Target, 6,7-dimethyl-8-ribityllumazine synthase from Candidatus Uhrbacteria: MHTNSFTKTDGRGLRFGVVRARFNAEITQGLLDGALEVLREAGVKEEDLHVVEVPGSYEIPTVASIFAKSGKVDGVLALGCIVKGETMHDQYLATAVFNTLSHISAETGVPITVGVLTVNTREQALVRSGSTDMNRGKEAAHTALEMALLTSRGVF

Starting design, a 67-residue minibinder: MRDLNDLTLREFFEFLREFARENGLTAKAGFSAFFQDDDGDDYQVSFVIFEDDDGNEVVLEQFERRR

Computed backbone of the complex, before any changes:
């Protein structure tokens, strides 16, 4: 995909906390790779990309809260994968993570974009974490950039 | 104004910036998430919480079907 087929977003000066879950590692690594590609292409410096790994998606909110309250980031990007039926509590896990992260954003004023896949099959997750534009990590990073610009730089 | 759910993500954020400018709003917080329903259809939910000069909150959201 060419940057010209997307309007290139200027991410220079923005700082991001990125929380990646280890569970379903191949998939979540693909999400991370895609997200970082988008953020770097937008001009976000390596020193402003703070990547932290957690065991699974349930542990994401703790680190996301630390980032959001730190005063050191303009946005938080959470990356994980929940495949329906892989765990006994997959639906409850997704609901708990999303609700908690939404609440954290509202309380701190730091936007949080969730690229946690909640898919019916592992094949669907692989398609959405590969090198194509279907990579939800890339799409989440585009959203994270827009959110950070809107909340950090106003509407000019 | 038409249904915000019919906008692309880019169009949605363009609308949000213009809406905020025209109405004197400041973006206070934002959340977005992806999910898939039982039929295998992908969705993205995005919302932004705005605040006016009096501290009143206005929330705009988009529920977008993804391909």
């Amino acid at each position: 995909m060419h940057t010209n087929s997307f309007t290139k977003t200027d991410g220079r000066g923005l700082r991001f906390g990125v929380v990646r879950a280890r569970f379903n590692a191949e998939i979540t690594q693909g999400l991370l790779d895609g997200a970082l590609e988008v953020l770097r292409e937008a001009g976000v410096k390596e020193e402003d990309l703070h990547v932290v790994e957690v065991p699974g998606s349930y542990e994401i909110p703790t680190v996301a809260s630390i980032f959001a309250k730190s005063g050191k980031v303009d946005g938080v990007l959470a990356l994980g994968c929940i495949v329906k039926g892989e765990t006994m509590h997959d639906q409850y896990l997704a609901t708990a993570v999303f609700n908690t992260l939404s609440h954290i954003s509202a309380e701190t004023g730091v936007p949080i974009t969730v690229g946690v896949l909640t898919v019916n099959t592992r094949e669907q997750a692989l398609v959405r974490s590969g090198s194509t534009d279907m990579n939800r990590g890339k799409e989440a990073a585009h959203t994270a950039l827009e959110m950070a610009l809107l909340t950090s730089r106003g509407v000019f | 104004m038409r249904d915000l759910n019919d906008l692309t993500l880019r169009e949605f954020f363009e609308f949000l910036r213009e809406f905020a400018r025209e109405n004197g709003l400041t973006a206070k917080a934002g959340f977005s998430a992806f999910f898939q329903d039982d039929d295998g259809d992908d969705y993205q939910v995005s919302f932004v919480i705005f605040e006016d000069d009096d501290g009143n909150e206005v929330v705009l959201e988009q529920f977008e079907r993804r391909r």

The site combines a target strand, around Ile112 to Thr118, with neighbouring helices that carry Phe98 and the stretch from Arg136 to Thr151. The binder lays its first strand along the target's, with its second strand and its helix close by. All structures and binding outcomes here come from computation, not from measurement.

Each candidate makes one edit to the baseline, the best design up to that point.

## Candidate 1: G30L

What does G30L do in the binder's first strand?

Prediction: It is expected to reduce affinity sharply. The backbone of Gly30 hydrogen-bonds to the target's Ser105 and Ile112, whereas with leucine the model finds no reliable placement for the binder. The strand probably lies too close here to admit a large side chain.

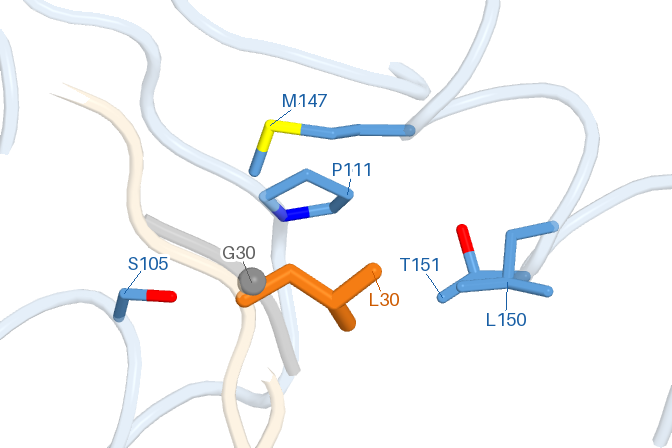
G30L near the target's Ser105, Pro111 and Met147, with the old side chain gray, the new one orange and target residues blue. In every panel, a dashed line is a polar contact in that particular model; the text goes by what most predictions agree on, which may be fewer bonds.

## Candidate 2: F31V

How does F31V, one position along, fare?

Prediction: This is a poorer predicted binder. Phe31 rests against the target's Phe98, Leu101, Ser102 and Val114, while valine reaches only Phe98 and Ser102. Contacts elsewhere shift both ways, but the smaller side chain likely underfills this largely hydrophobic patch.

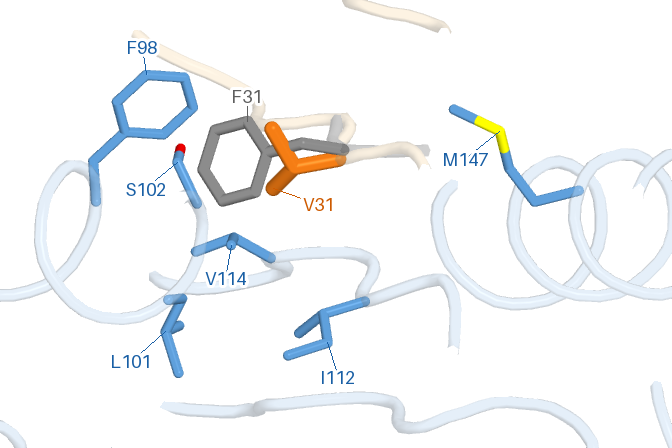
F31V with the target's Phe98, Leu101, Ser102 and Val114.

## Candidate 3: F34D

What follows when F34D puts an acid in the first strand?

Prediction: Affinity is expected to fall. Phe34 lies against the target's Arg136, Glu139 and Ala140. Aspartate keeps only Arg136 of these, adding a salt bridge to it and a backbone hydrogen bond to the target's Thr118. These apparently do not repay the loss of the ring's broad surface.

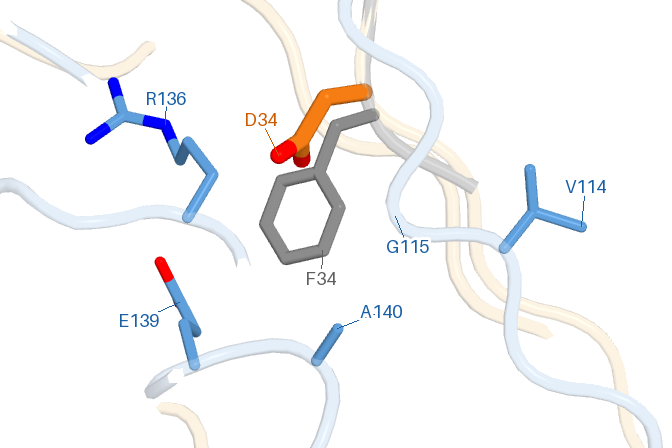
F34D with the target's Arg136, Glu139 and Ala140.

## Candidate 4: E64R

Does reversing a charge in the third strand with E64R matter?

Prediction: The edit gives a better predicted binder and joins the baseline. Neither glutamate nor arginine makes a lasting contact with the target in this comparison, so direct contacts leave the gain unexplained.

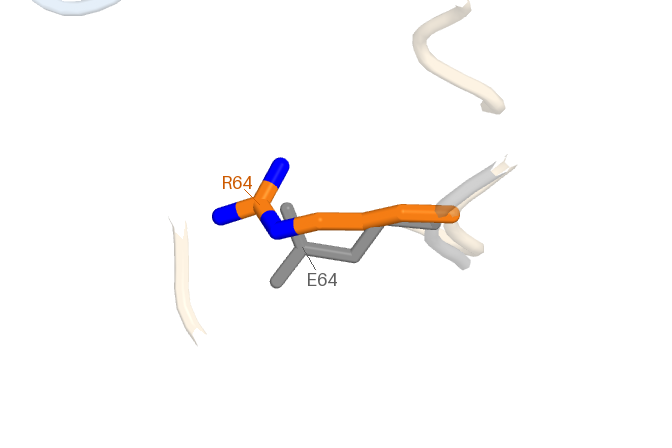
E64R, with no target residue close enough to be drawn.

## Candidate 5: Q44L

What is the effect of Q44L in the second strand?

Prediction: It is expected to reduce affinity. Gln44 hydrogen-bonds to the target's Thr143. Leucine cannot do so and only grazes Thr143 and Glu139, which suggests a polar bond has been given up for very little packing.

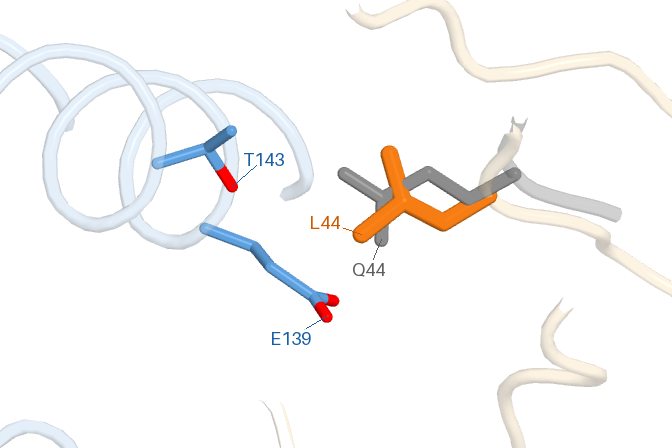
Q44L with the target's Glu139 and Thr143.

## Candidate 6: A33S

What happens when A33S adds a hydroxyl to the first strand?

Prediction: Expected affinity is essentially unchanged, and the baseline keeps alanine. Both residues touch the target's Phe98 and Val114, so either small side chain seems to fit.

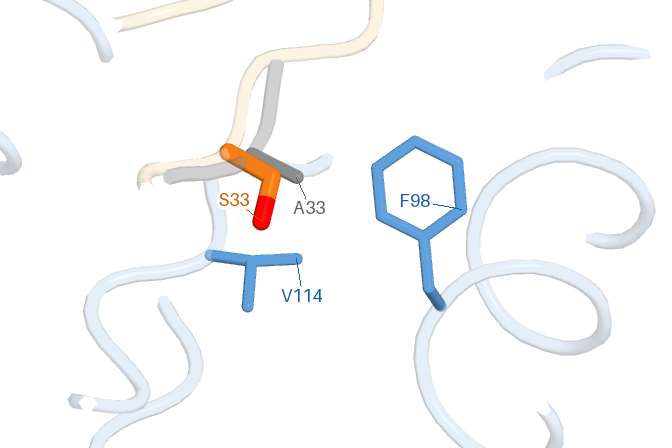
A33S with the target's Phe98 and Val114.

## Candidate 7: S46T

How does the second strand respond to S46T?

Prediction: The candidate is about level with the baseline in predicted binding and is not kept. Ser46 only brushes the target's Thr143 and Met147, and threonine has no persistent contact. The binder's Val48 also loses touch with Met147, at no evident cost.

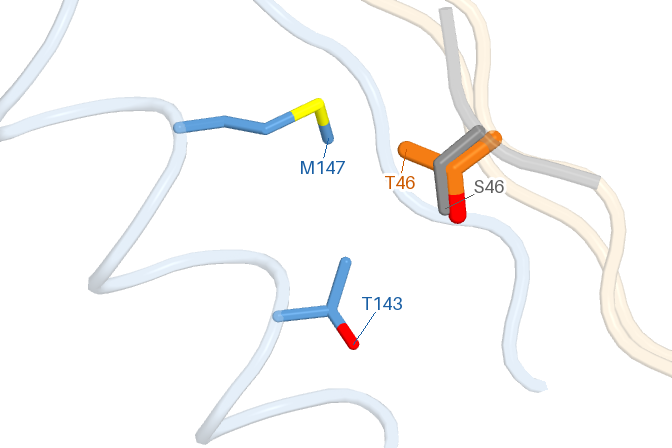
S46T with the target's Thr143 and Met147.

## Candidate 8: S46D

And S46D at the same position?

Prediction: This one is a poorer predicted binder. Aspartate presses against the target's Met147, and the binder's Leu9 loses its hold on the target's His142 and Thr143. Since neutral threonine is tolerated, the likely trouble is a charge placed against a nonpolar side chain.

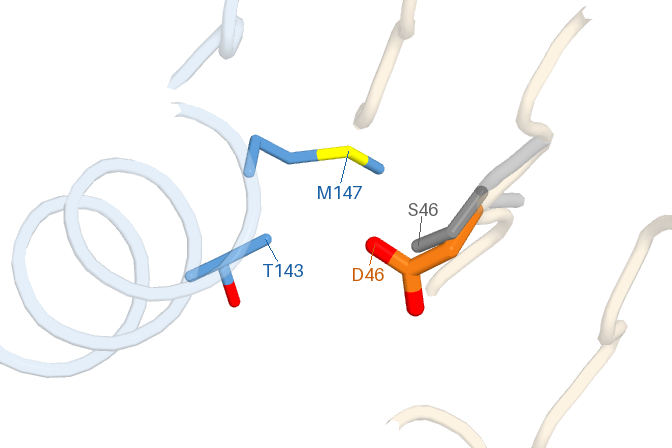
S46D with the target's Thr143 and Met147.

## Candidate 9: F31G

What comes of removing a first-strand side chain with F31G?

Prediction: A large drop in affinity is expected. The ring's packing with the target's Phe98, Leu101, Ser102, Ile112 and Val114 disappears, leaving faint contact with Ile112 and Met147. Phenylalanine, valine and glycine rank in order of size, which suggests that this patch rewards hydrophobic bulk.

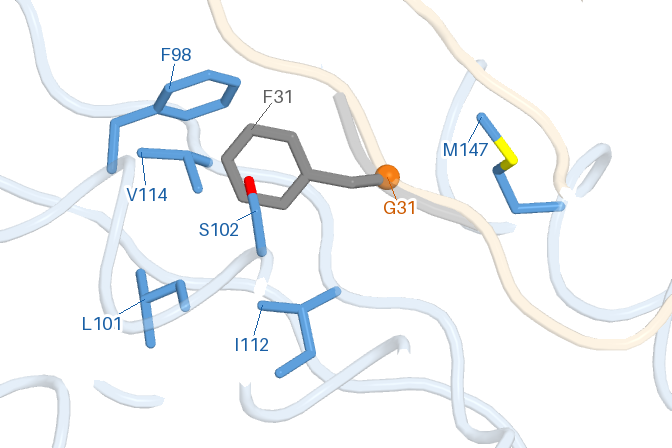
F31G with the target's Phe98, Leu101, Ile112 and Val114.

## Candidate 10: V48R

What does V48R do in the second strand?

Prediction: It makes a much poorer predicted binder. Val48 nestles against the target's Met147 and Leu150, and with arginine no trustworthy complex emerges. A long, charged side chain is plausibly ill suited to this greasy surface.

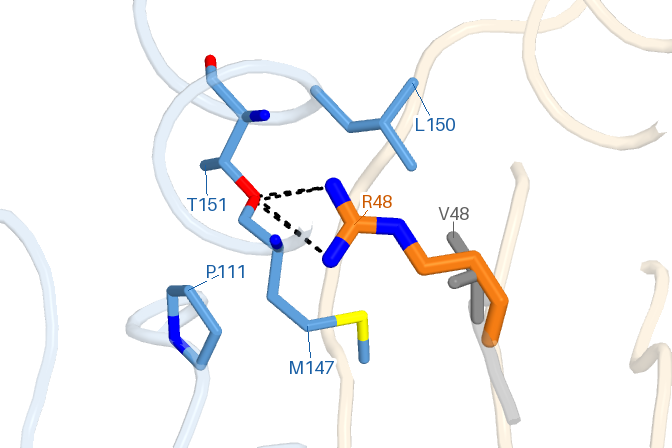
V48R with the target's Met147, Leu150 and Thr151.

## Candidate 11: D42L

How does D42L, which removes a second-strand charge, turn out?

Prediction: The edit is expected to reduce affinity. Asp42 forms salt bridges with the target's Arg128 and Arg136, while leucine merely leans on Arg136. The binder's Arg64 gains a salt bridge to the target's Glu139, but that seems too little to replace an acid paired with two arginines.

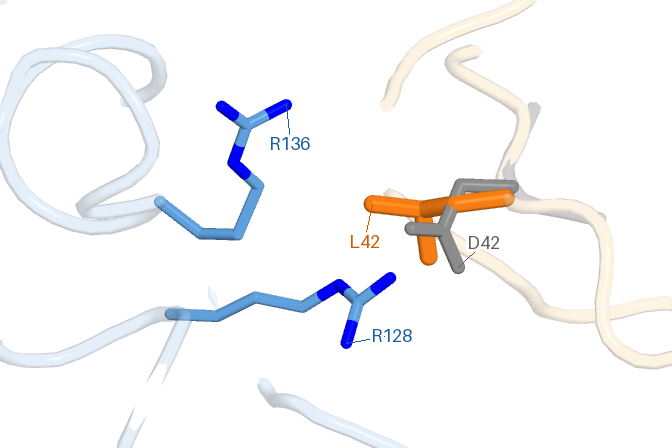
D42L with the target's Arg128 and Arg136.

## Candidate 12: G30F

What does an aromatic ring bring to the first strand in G30F?

Prediction: Expected affinity falls steeply. Phe30 keeps the backbone bond to the target's Ile112 and meets Thr113, Thr143 and Met147, but the bond to Ser105 goes. In the binder's helix, Leu9 and Phe13 also lose contacts. As with leucine, the added bulk probably keeps the binder from seating as before.

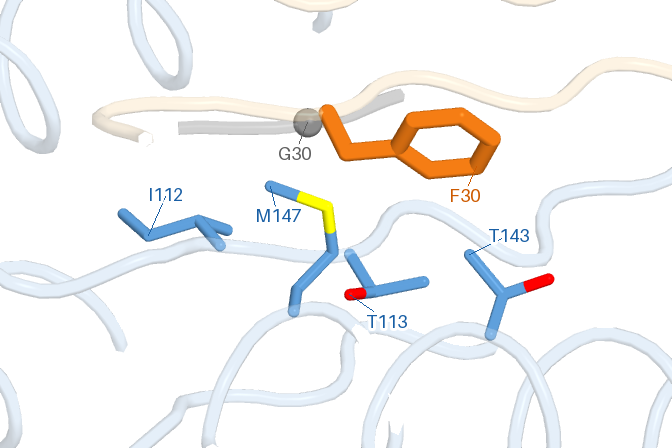
G30F with the target's Ile112, Thr113, Thr143 and Met147, the old binder laid onto the new pose.

## Candidate 13: S32F

What about the same ring two positions along, in S32F?

Prediction: This too is a far poorer predicted binder. Ser32 pairs backbone to backbone with the target's Ile112 and Val114. Phenylalanine touches Thr113, Glu139 and Thr143 instead, and both backbone bonds vanish, as does the binder's Ala33 contact with Val114. The ring appears to wedge the strands apart.

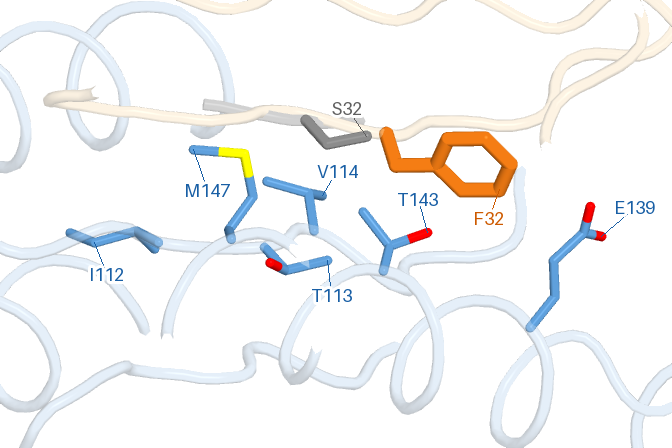
S32F with the target's Ile112, Thr113, Val114, Glu139 and Thr143.

## Candidate 14: F35N

How does F35N, further along that strand, compare?

Prediction: It is expected to reduce affinity. In the baseline, Phe35 sits against the target's Phe98, whereas asparagine only skims Lys84 and Thr118. Losing the contact between two aromatic rings is a likely cause.

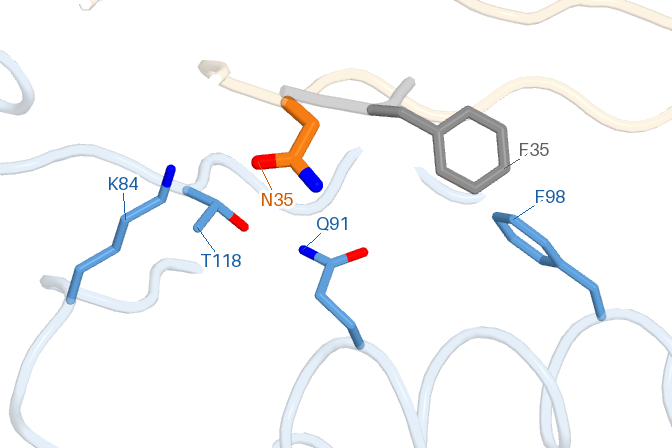
F35N with the target's Lys84, Phe98 and Thr118.

## Candidate 15: R66L

What does R66L do in the binder's C-terminal tail?

Prediction: It is expected to enhance affinity and is carried forward. Arg66 makes a salt bridge with the target's Glu139 but sits near the like charge of Arg136. Leucine packs against both, and the binder's Arg64 takes over the bridge to Glu139. The gain may come from easing repulsion while that acid still has a partner.

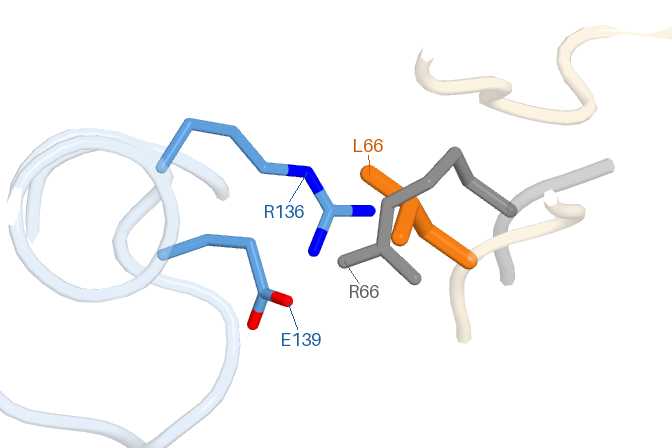
R66L with the target's Arg136 and Glu139.

## Candidate 16: Q36M

What results from Q36M near the end of the first strand?

Prediction: The candidate is a better predicted binder and becomes the baseline. Gln36 touches the target's Val119 and hydrogen-bonds to Asn120. Methionine gives up those bonds but lies against Val119, Asn120, Gln124 and Arg128. Its wider packing seems to outweigh the losses, which include the contact of the binder's Phe35 with the target's Phe98.

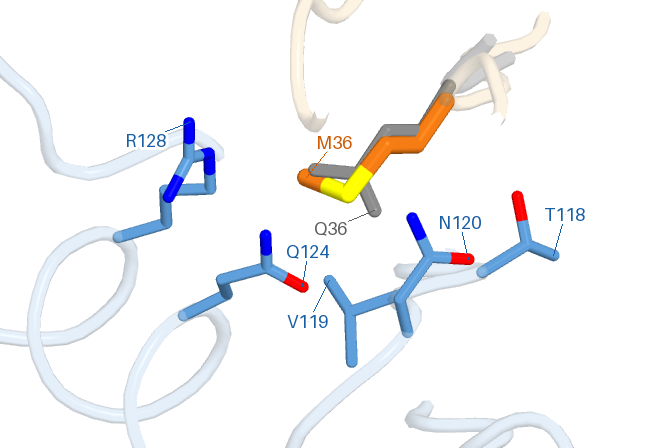
Q36M with the target's Val119, Asn120, Gln124 and Arg128.

## Candidate 17: E11Y

Does E11Y in the binder's helix make a difference?

Prediction: Expected affinity stays about the same, and the edit is not adopted. Neither residue engages the target consistently, which fits a position outside the interface.

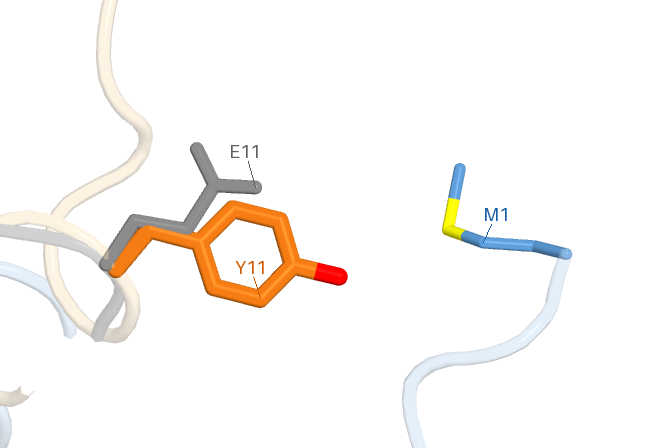
E11Y with the target's Met1.

## Candidate 18: L66R

What if L66R restores the tail's arginine, now that the binder has Met36?

Prediction: The result is a poorer predicted binder, so leucine stays. The salt bridge from position 66 to the target's Glu139 returns, but so does the like charge beside Arg136, and leucine's packing on both is lost. Two comparisons now favor leucine here.

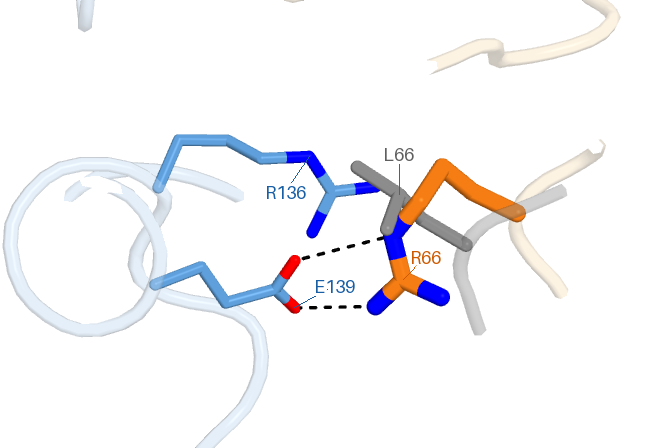
L66R with the target's Arg136 and Glu139.

## The resulting design

The best design overall carries E64R, R66L and Q36M. It is a far better predicted binder than the starting design, and its interface is modelled with confidence.

Final sequence: MRDLNDLTLREFFEFLREFARENGLTAKAGFSAFFMDDDGDDYQVSFVIFEDDDGNEVVLEQFRRLR

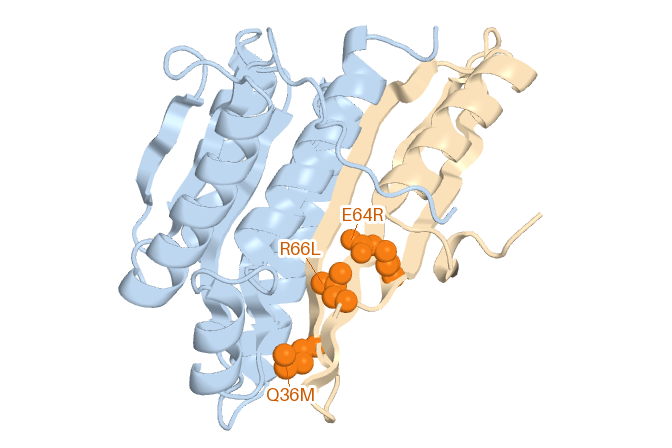
The final complex, with the target pale blue, the binder pale orange and side chains that differ from the start as orange spheres.

## What this target wants

The predictions favor a binder strand paired closely with the target's Ile112 and Val114, with glycine at binder position 30 and a small residue such as serine at 32. Along that strand they favor large nonpolar side chains: Phe31 against the target's Phe98, Leu101 and Val114, Phe34 against Arg136 to Ala140, and Met36 reaching Val119, Gln124 and Arg128. Phenylalanine is also preferred to asparagine at 35, while 33 accepts alanine or serine.

On the binder's second strand, they favor Asp42 for the target's Arg128 and Arg136, Gln44 for Thr143, a small neutral residue at 46, and Val48 against Met147 and Leu150. Near the C-terminus, Arg64 pairs with the target's Glu139 and Leu66 packs against Arg136 and Glu139. The binder's helix adds packing through Leu9 and Phe13 and a salt bridge from Arg17 to the target's Glu146, though no edit tests these.

The predictions argue against bulk at binder positions 30 and 32, smaller side chains at 31, 34 and 35, and leucine in place of the polar residues at 42 and 44. They also disfavor charges against the target's Met147 and Leu150, and a positive charge beside its Arg136.